Student: The target site has a phenylalanine sitting in a loop rich in lysine and arginine. The protein is SMAD specific E3 ubiquitin protein ligase 2, with this sequence: MSNPGGRRNGPVKLRLTVLCAKNLVKKDFFRLPDPFAKVVVDGSGQCHSTDTVKNTLDPKWNQHYDLYIGKSDSVTISVWNHKKIHKKQGAGFLGCVRLLSNAINRLKDTGYQRLDLCKLGPNDNDTVRGQIVGKCGT

The starting binder is a 67-residue helical miniprotein: DEERAEFERRFAGMSDAEEQAEKMRLFEAMHNTSSEAVRAYLRRQLSVLLGDDVDEGWAFYLAWLAQ

Predicted complex (target, then binder):
């Protein structure tokens, strides 16, 4: 008898841990930021936010999210200063990491990774420093 | 109430660099005045820019001056 239909490449479940960020940029001479992270699965509408850690450049969140990742999905993890999010669009940005599908596949089940935070896009003039630490896997 | 709204309008649209310069100017002015009324007025402007962090900001300013 025939095998069931061809190959299936539906979304896979990954557990993302957003552990901490380190050495975030200090953009305000007179106060420290209140950092939180956002996790977005691009194209699917999945979105998560961590709690906010007050007055630090080295926030620790240790928060976990189940993500459902299709073959071509990417994940963006961005860090924001809660003191600034109500001012104007894009205010409070502290950096991001965009993980394309090949990076997700390479990094899953490899334990904790420290990744450099980057600008949001090529035309972004924001100063960005520091790293985010996390892992993904099953 | 109307005073705070005026400050908010004045500071609206400032870039991060412009806000930083404004905070520095206000702290310098607060340091240089002998008038308690002027100091209180300047502090009210700083509260729009820094919220609950004005005292922390003042401490950073004074530490910066001392170095």
């Amino acid at each position: 008898m025939s095998n069931p239909g061809g190959r299936r490449n539906g979304p896979v479940k990954l557990r993302l841990t957003v552990l901490c960020a380190k050495n975030l940029v200090k953009k305000d001479f007179f106060r420290l930021p209140d950092p939180f992270a956002k996790v977005v699965v691009d194209g699917s509408g999945q979105c998560h936010s961590t709690d906010t850690v007050k007055n630090t450049l080295d926030p620790k969140w240790n928060q976990h999210y189940d993500l459902y990742i299709g073959k071509s999905d990417s994940v963006t993890i961005s860090v924001w200063n809660h003191k600034k999010i109500h001012k104007k669009q894009g205010a409070g940005f502290l950096g991001c990491v965009r993980l394309l599908s090949n990076a997700i596949n390479r990094l899953k089940d490899t334990g904790y990774q420290r990744l450099d935070l980057c600008k949001l896009g090529p035309n972004d003039n924001d100063t960005v420093r520091g790293q985010i630490v996390g892992k993904c896997g099953t | 109430d109307e005073e705070r709204a005026e400050f908010e309008r004045r500071f609206a649209g400032m870039s991060d660099a412009e806000e930083q310069a404004e905070k520095m100017r206000l702290f310098e002015a607060m340091h240089n005045t002998s008038s308690e009324a002027v100091r209180a007025y300047l502090r009210r402007q700083l509260s729009v820019l820094l919220g609950d962090d004005v005292d922390e900001g003042w401490a950073f300013y004074l530490a910066w001056l001392a170095q």

How do they meet?

Tutor: Every structure and binding effect here comes from computation rather than experiment. That phenylalanine is the target's F30, surrounded by binder K23, M24, F27, L50, F60 and Y61. Binder W64 rests against target F29. Binder D53 forms salt bridges with target R31 and K83, and binder E19 with target K84 and K87.

Student: What happens with the binder mutations E19→Y and L49→F?

Tutor: The candidate scores far below the starting design, which remains the parent sequence. No reliable pose emerges. Tyrosine lacks the charge for E19's salt bridges, and phenylalanine adds bulk where L49 has a backbone hydrogen bond to target R31. Either could be responsible.

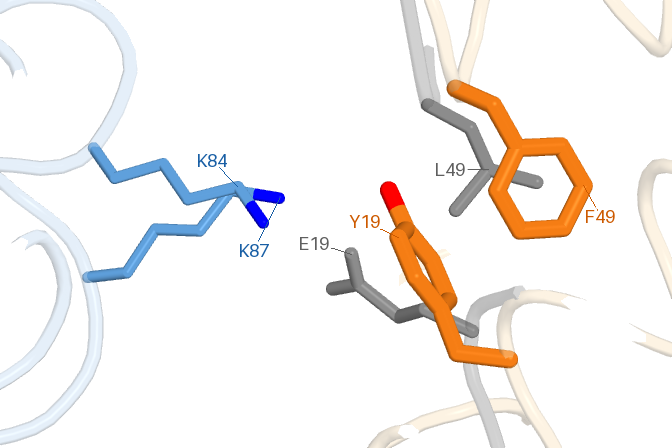
E19→Y and L49→F with target K84 and K87; in close-ups, old side chains are gray, new ones orange and target residues blue. In every panel, a dashed line is a polar contact in that particular model; a bond that most other predictions lack is treated as absent in the text.

Student: And K23→Q with E36→R?

Tutor: This pair is predicted to improve binding and becomes the parent sequence. In helix 2, Q23 still lies against target F30. It gives up lysine's salt bridge to target D28, and binder Q20 loses its hydrogen bond there, but a positive charge near target R31 also disappears. That relief may outweigh the losses, though the effect cannot be separated from position 36, which has no steady target contact.

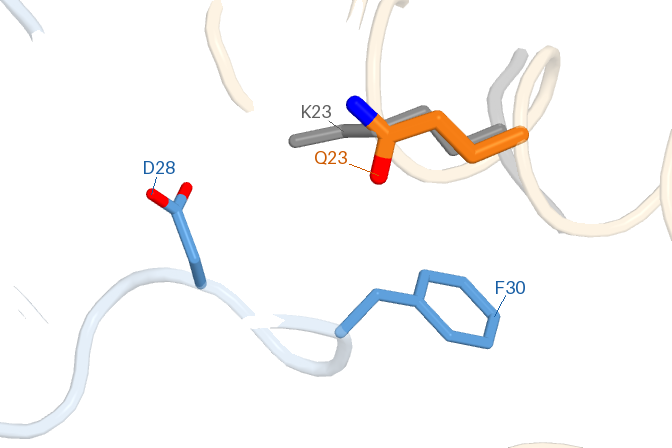
K23→Q with target D28 and F30.

Student: What about A37→R?

Tutor: Predicted affinity is about the same, so the parent sequence stays. Neither residue at this helix 3 position keeps contact with the target.

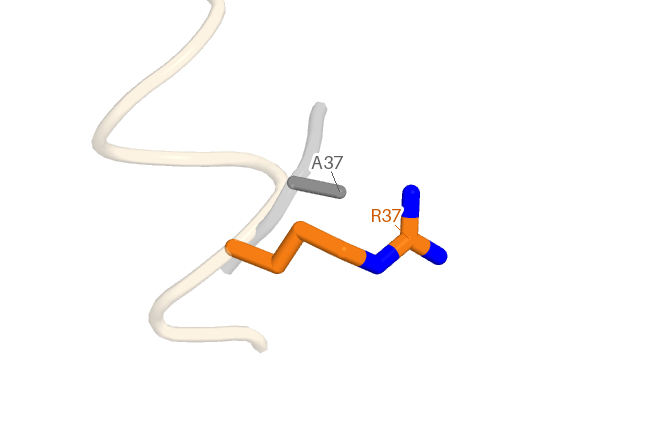
A37→R, with no target residue close enough to draw.

Student: How do L49→I and E56→H fare?

Tutor: They are expected to reduce affinity and are dropped. Either residue at 49 only grazes target R31. In helix 4, E56 brushes target F30, L32 and N55, while histidine brushes just F30. Binder L50 also loses its backbone hydrogen bond to R31, and binder F60 its contact with target K26, suggesting a less snug fit along the loop.

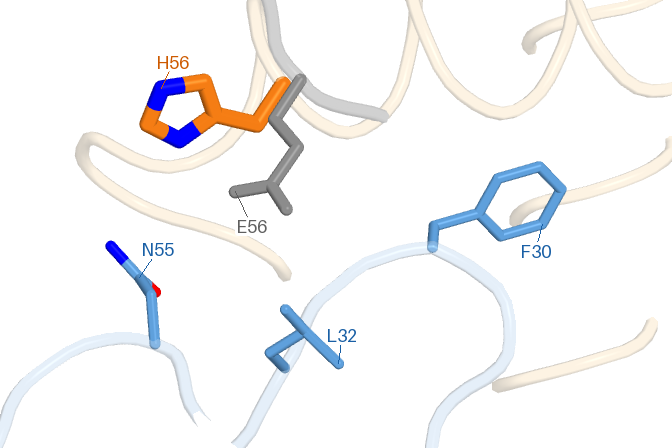
E56→H with target F30, L32 and N55.

Student: What does F27→W do?

Tutor: It is predicted to impair binding severely, so F27 stays. That helix 2 ring presses against target F30, and with tryptophan the binder has no dependable placement. The larger ring probably crowds the space F30 occupies.

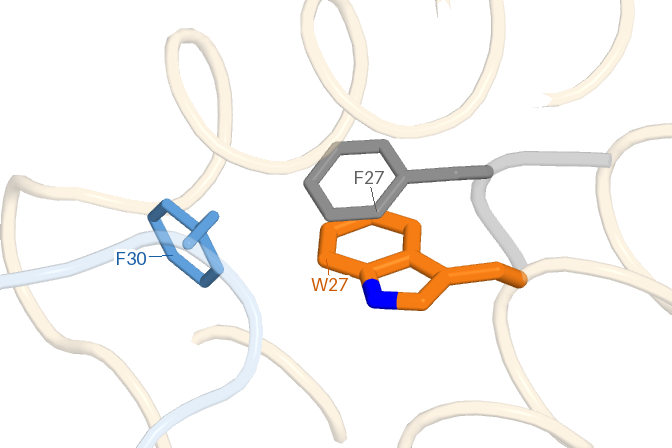
F27→W with target F30.

Student: And Q20→E with A59→R?

Tutor: The candidate scores above the parent sequence and replaces it. Q20 lies against target F29; E20 keeps that contact, hydrogen-bonds to F29's backbone and reaches F30 too. These gains may offset the like charge of nearby target D28. Position 59 has no steady contact before or after, though a contribution from arginine is not excluded.

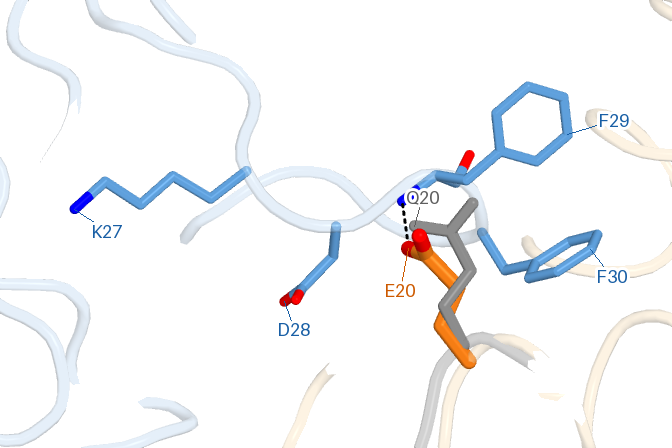
Q20→E with target K27, D28, F29 and F30.

Student: What comes of L49→Y and F60→M?

Tutor: A large drop in affinity is expected, and neither is kept. Y49 makes a backbone hydrogen bond to target R31, which leucine only skims. But F60 spans target K26, F30, R31 and L32, while methionine reaches only F30 and R31. Binder D16 also loses its salt bridge to target K87, and binder E20 its F29 hydrogen bond and F30 contact. A flexible chain may replace a broad ring poorly, though tyrosine could share the blame.

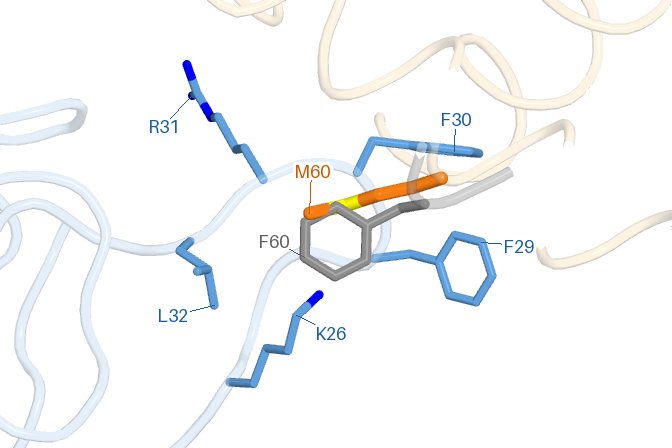
F60→M with target K26, F29, F30, R31 and L32.

Student: How about D16→M with Q23→D?

Tutor: Together they score far below the parent sequence, which stands. The bound arrangement is uncertain. Methionine cannot replace D16's salt bridge to target K87. Aspartate puts a shorter, charged group where Q23 meets target F30, possibly repelling target D28 as well.

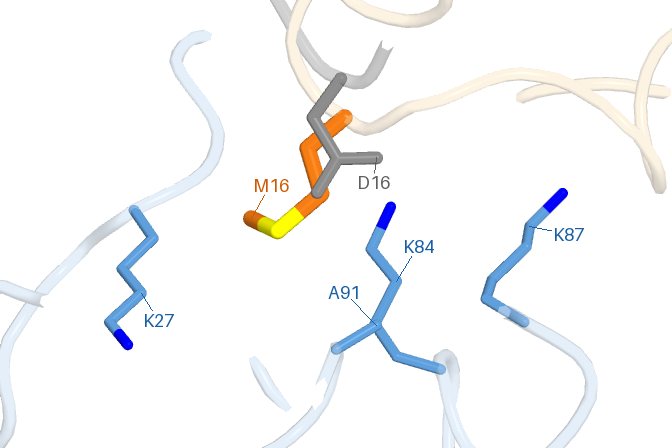
D16→M with target K27, K84, K87 and A91.

Student: And L49→T with L50→F?

Tutor: Predicted binding is greatly impaired, so both leucines remain. No convincing pose is found. L49 is marginal to the interface, but L50 nestles against target F30 and R31, with a backbone hydrogen bond to R31. A ring may not fit there, and threonine may also weaken helix 3.

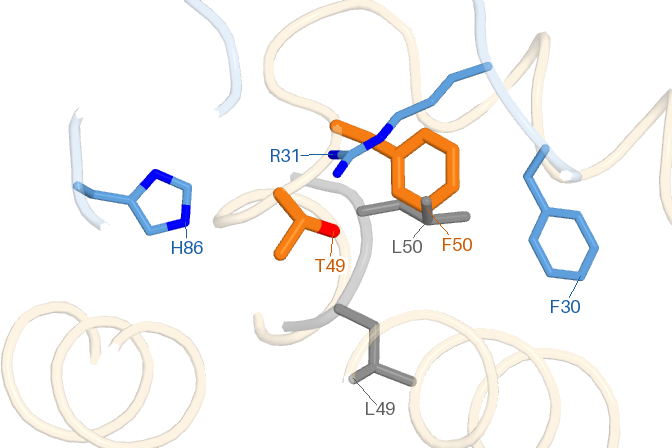
L50→F and L49→T with target F30, R31 and H86.

Student: What is the result of D53→N and G57→Q?

Tutor: They are expected to reduce affinity sharply and are discarded. Again the pose is unreliable. In its binder loop, D53 needs its charge for the salt bridges to target R31 and K83. G57 in helix 4 hydrogen-bonds to target F30, backbone to backbone, a close approach that a side chain could obstruct.

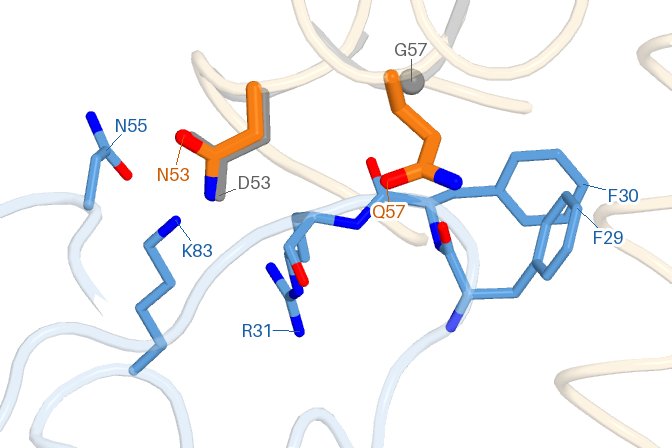
D53→N and G57→Q, overlaid on the parent sequence's pose, with target F29, F30, R31, N55 and K83.

Student: What about F11→Y?

Tutor: It scores level with the parent sequence and is not adopted. This helix 1 position has no lasting target contact, with or without the hydroxyl.

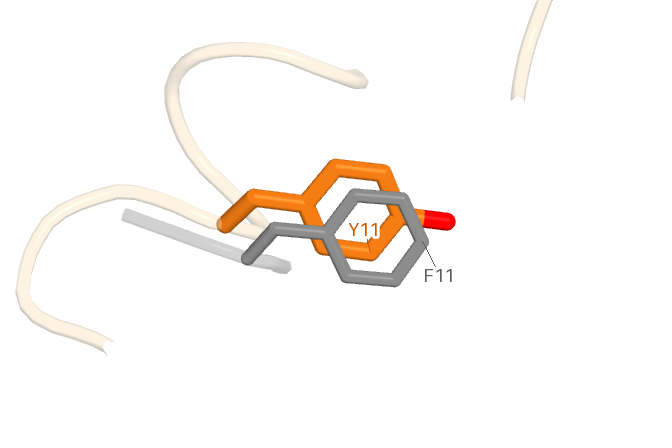
F11→Y, with no target residue near enough to show.

Student: And L50→I?

Tutor: That is predicted to impair binding heavily, so leucine stays. Isoleucine is just as large and hydrophobic, yet yields no trustworthy pose. Its branch lies nearer the backbone, which suggests that shape matters beside target F30 and R31.

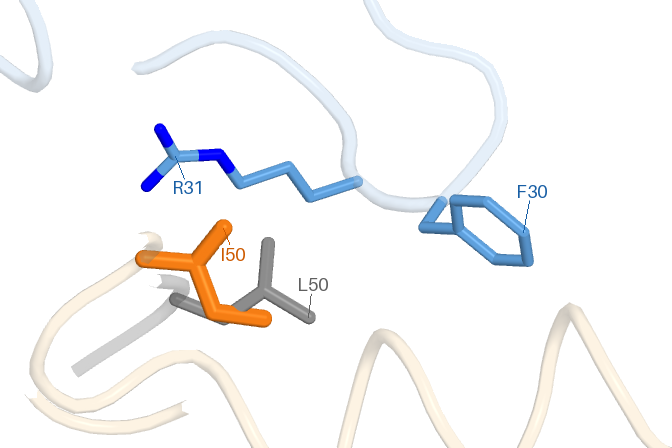
L50→I with target F30 and R31.

Student: How does M24→V with F60→Q turn out?

Tutor: The candidate scores below the parent sequence and is set aside. The shorter valine keeps target F30 but no longer reaches F29. Glutamine only brushes those two, in place of F60's broad contact with the loop. Binder E20 also slips off both rings, and binder E56 off target R31. Both mutations remove hydrophobic surface, a likely cost.

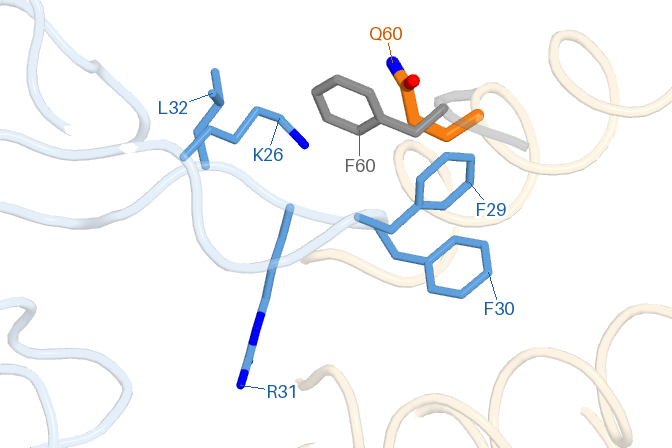
F60→Q with target K26, F29, F30, R31 and L32.

Student: What about E20→K with Q23→L?

Tutor: Affinity is expected to fall, leaving the parent sequence unchanged. L23 touches target F30 as glutamine does. K20 avoids the repulsion from target D28 and keeps against F29, but loses the backbone hydrogen bond and the F30 contact. Binder L50 loses F30 too. Those losses may matter more than the repulsion.

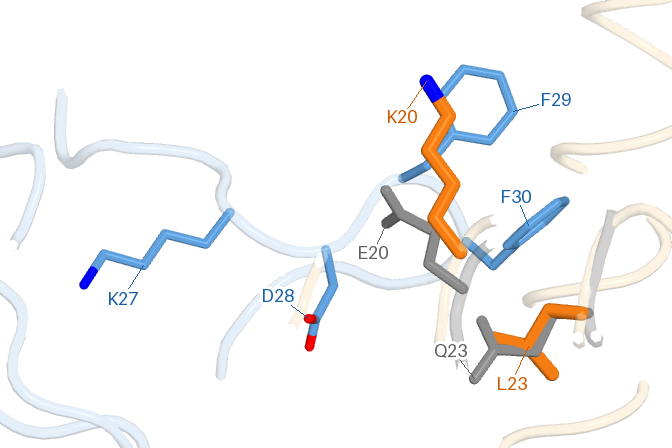
E20→K and Q23→L with target K27, D28, F29 and F30.

Student: And Y41→R?

Tutor: Predicted binding is essentially unchanged, and tyrosine is retained. Neither side chain engages the target steadily from this part of helix 3.

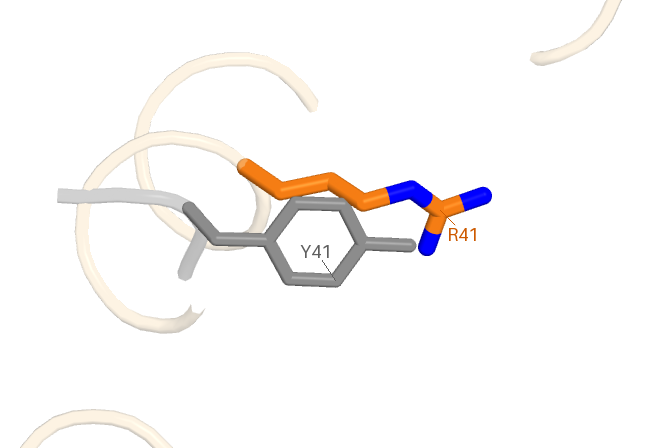
Y41→R, with no target residue within drawing range.

Student: What does E56→Q do?

Tutor: It is expected to enhance affinity and enters the parent sequence. By now E56 lies against target R31, hydrogen-bonds to the backbone of target L32 and pairs with target K83. Glutamine sacrifices that salt bridge but keeps the rest, adding packing against L32 and a hydrogen bond to target N55. An amide can both donate and accept hydrogen bonds, which plausibly suits this spot.

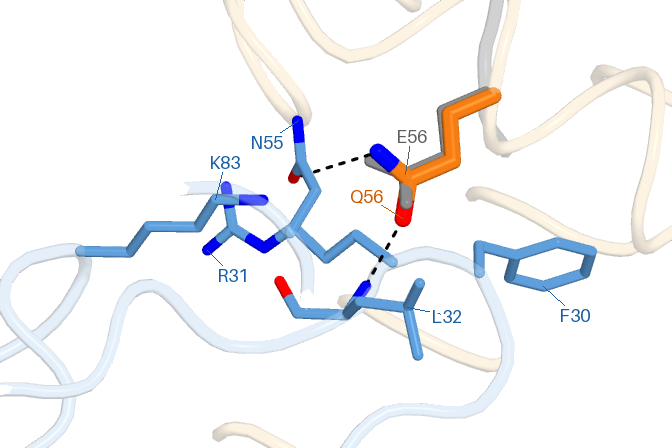
E56→Q with target F30, R31, L32, N55 and K83.

Student: And L50→H?

Tutor: It scores far below the parent sequence, so L50 remains. Histidine still touches target F30 and R31, and binder E19 and L49 gain polar contacts with R31, as binder D53 does with target N55. However, binder E20 loses its packing on F30, M24 on target F29 and D53 on R31. A flat, polar ring may disturb the surrounding fit, though these mixed changes hardly explain so large a drop.

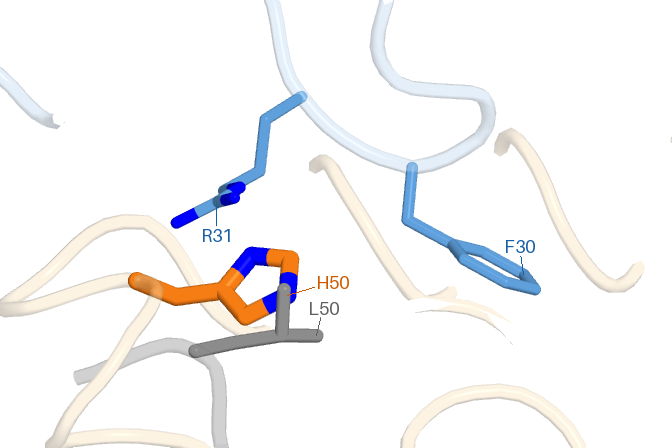
L50→H with target F30 and R31.

Student: Which design is best overall?

Tutor: The one carrying Q20→E, K23→Q, E36→R, E56→Q and A59→R. It scores far above the start, with a confidently predicted interface: DEERAEFERRFAGMSDAEEEAEQMRLFEAMHNTSSRAVRAYLRRQLSVLLGDDVDQGWRFYLAWLAQ

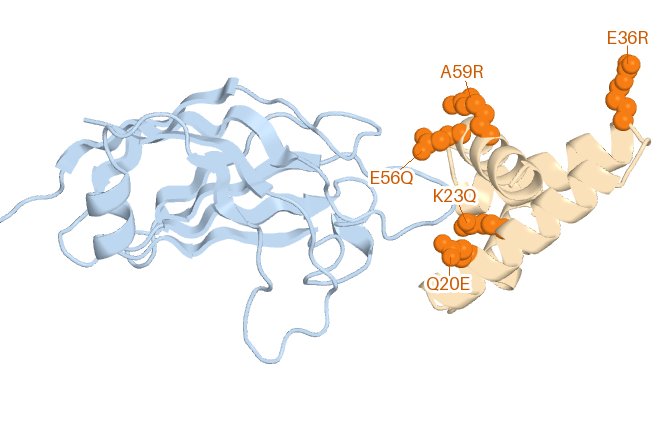
The final complex, with the target pale blue, the binder pale orange and side chains that differ from the start as orange spheres.

Student: So what does this target want from a binder?

Tutor: The predictions favor a closely fitted hydrophobic cradle for target F29 and F30, built from binder M24, F27, L50, F60, Y61 and W64, with G57 allowing the backbones to meet. At the rim, they favor acidic D16, E19 and D53 facing the target's lysines and R31, glutamate at 20 for the backbone of F29, and neutral glutamine at 23 and 56.

The clearest things to avoid are tryptophan at 27 and isoleucine or histidine at 50. Removing the rim's acids, replacing the ring at 60, shortening 24 or changing 49 or 57 also looks unfavorable, though that evidence comes from paired mutations. The substitutions at 11, 37 and 41, away from the interface, make little predicted difference.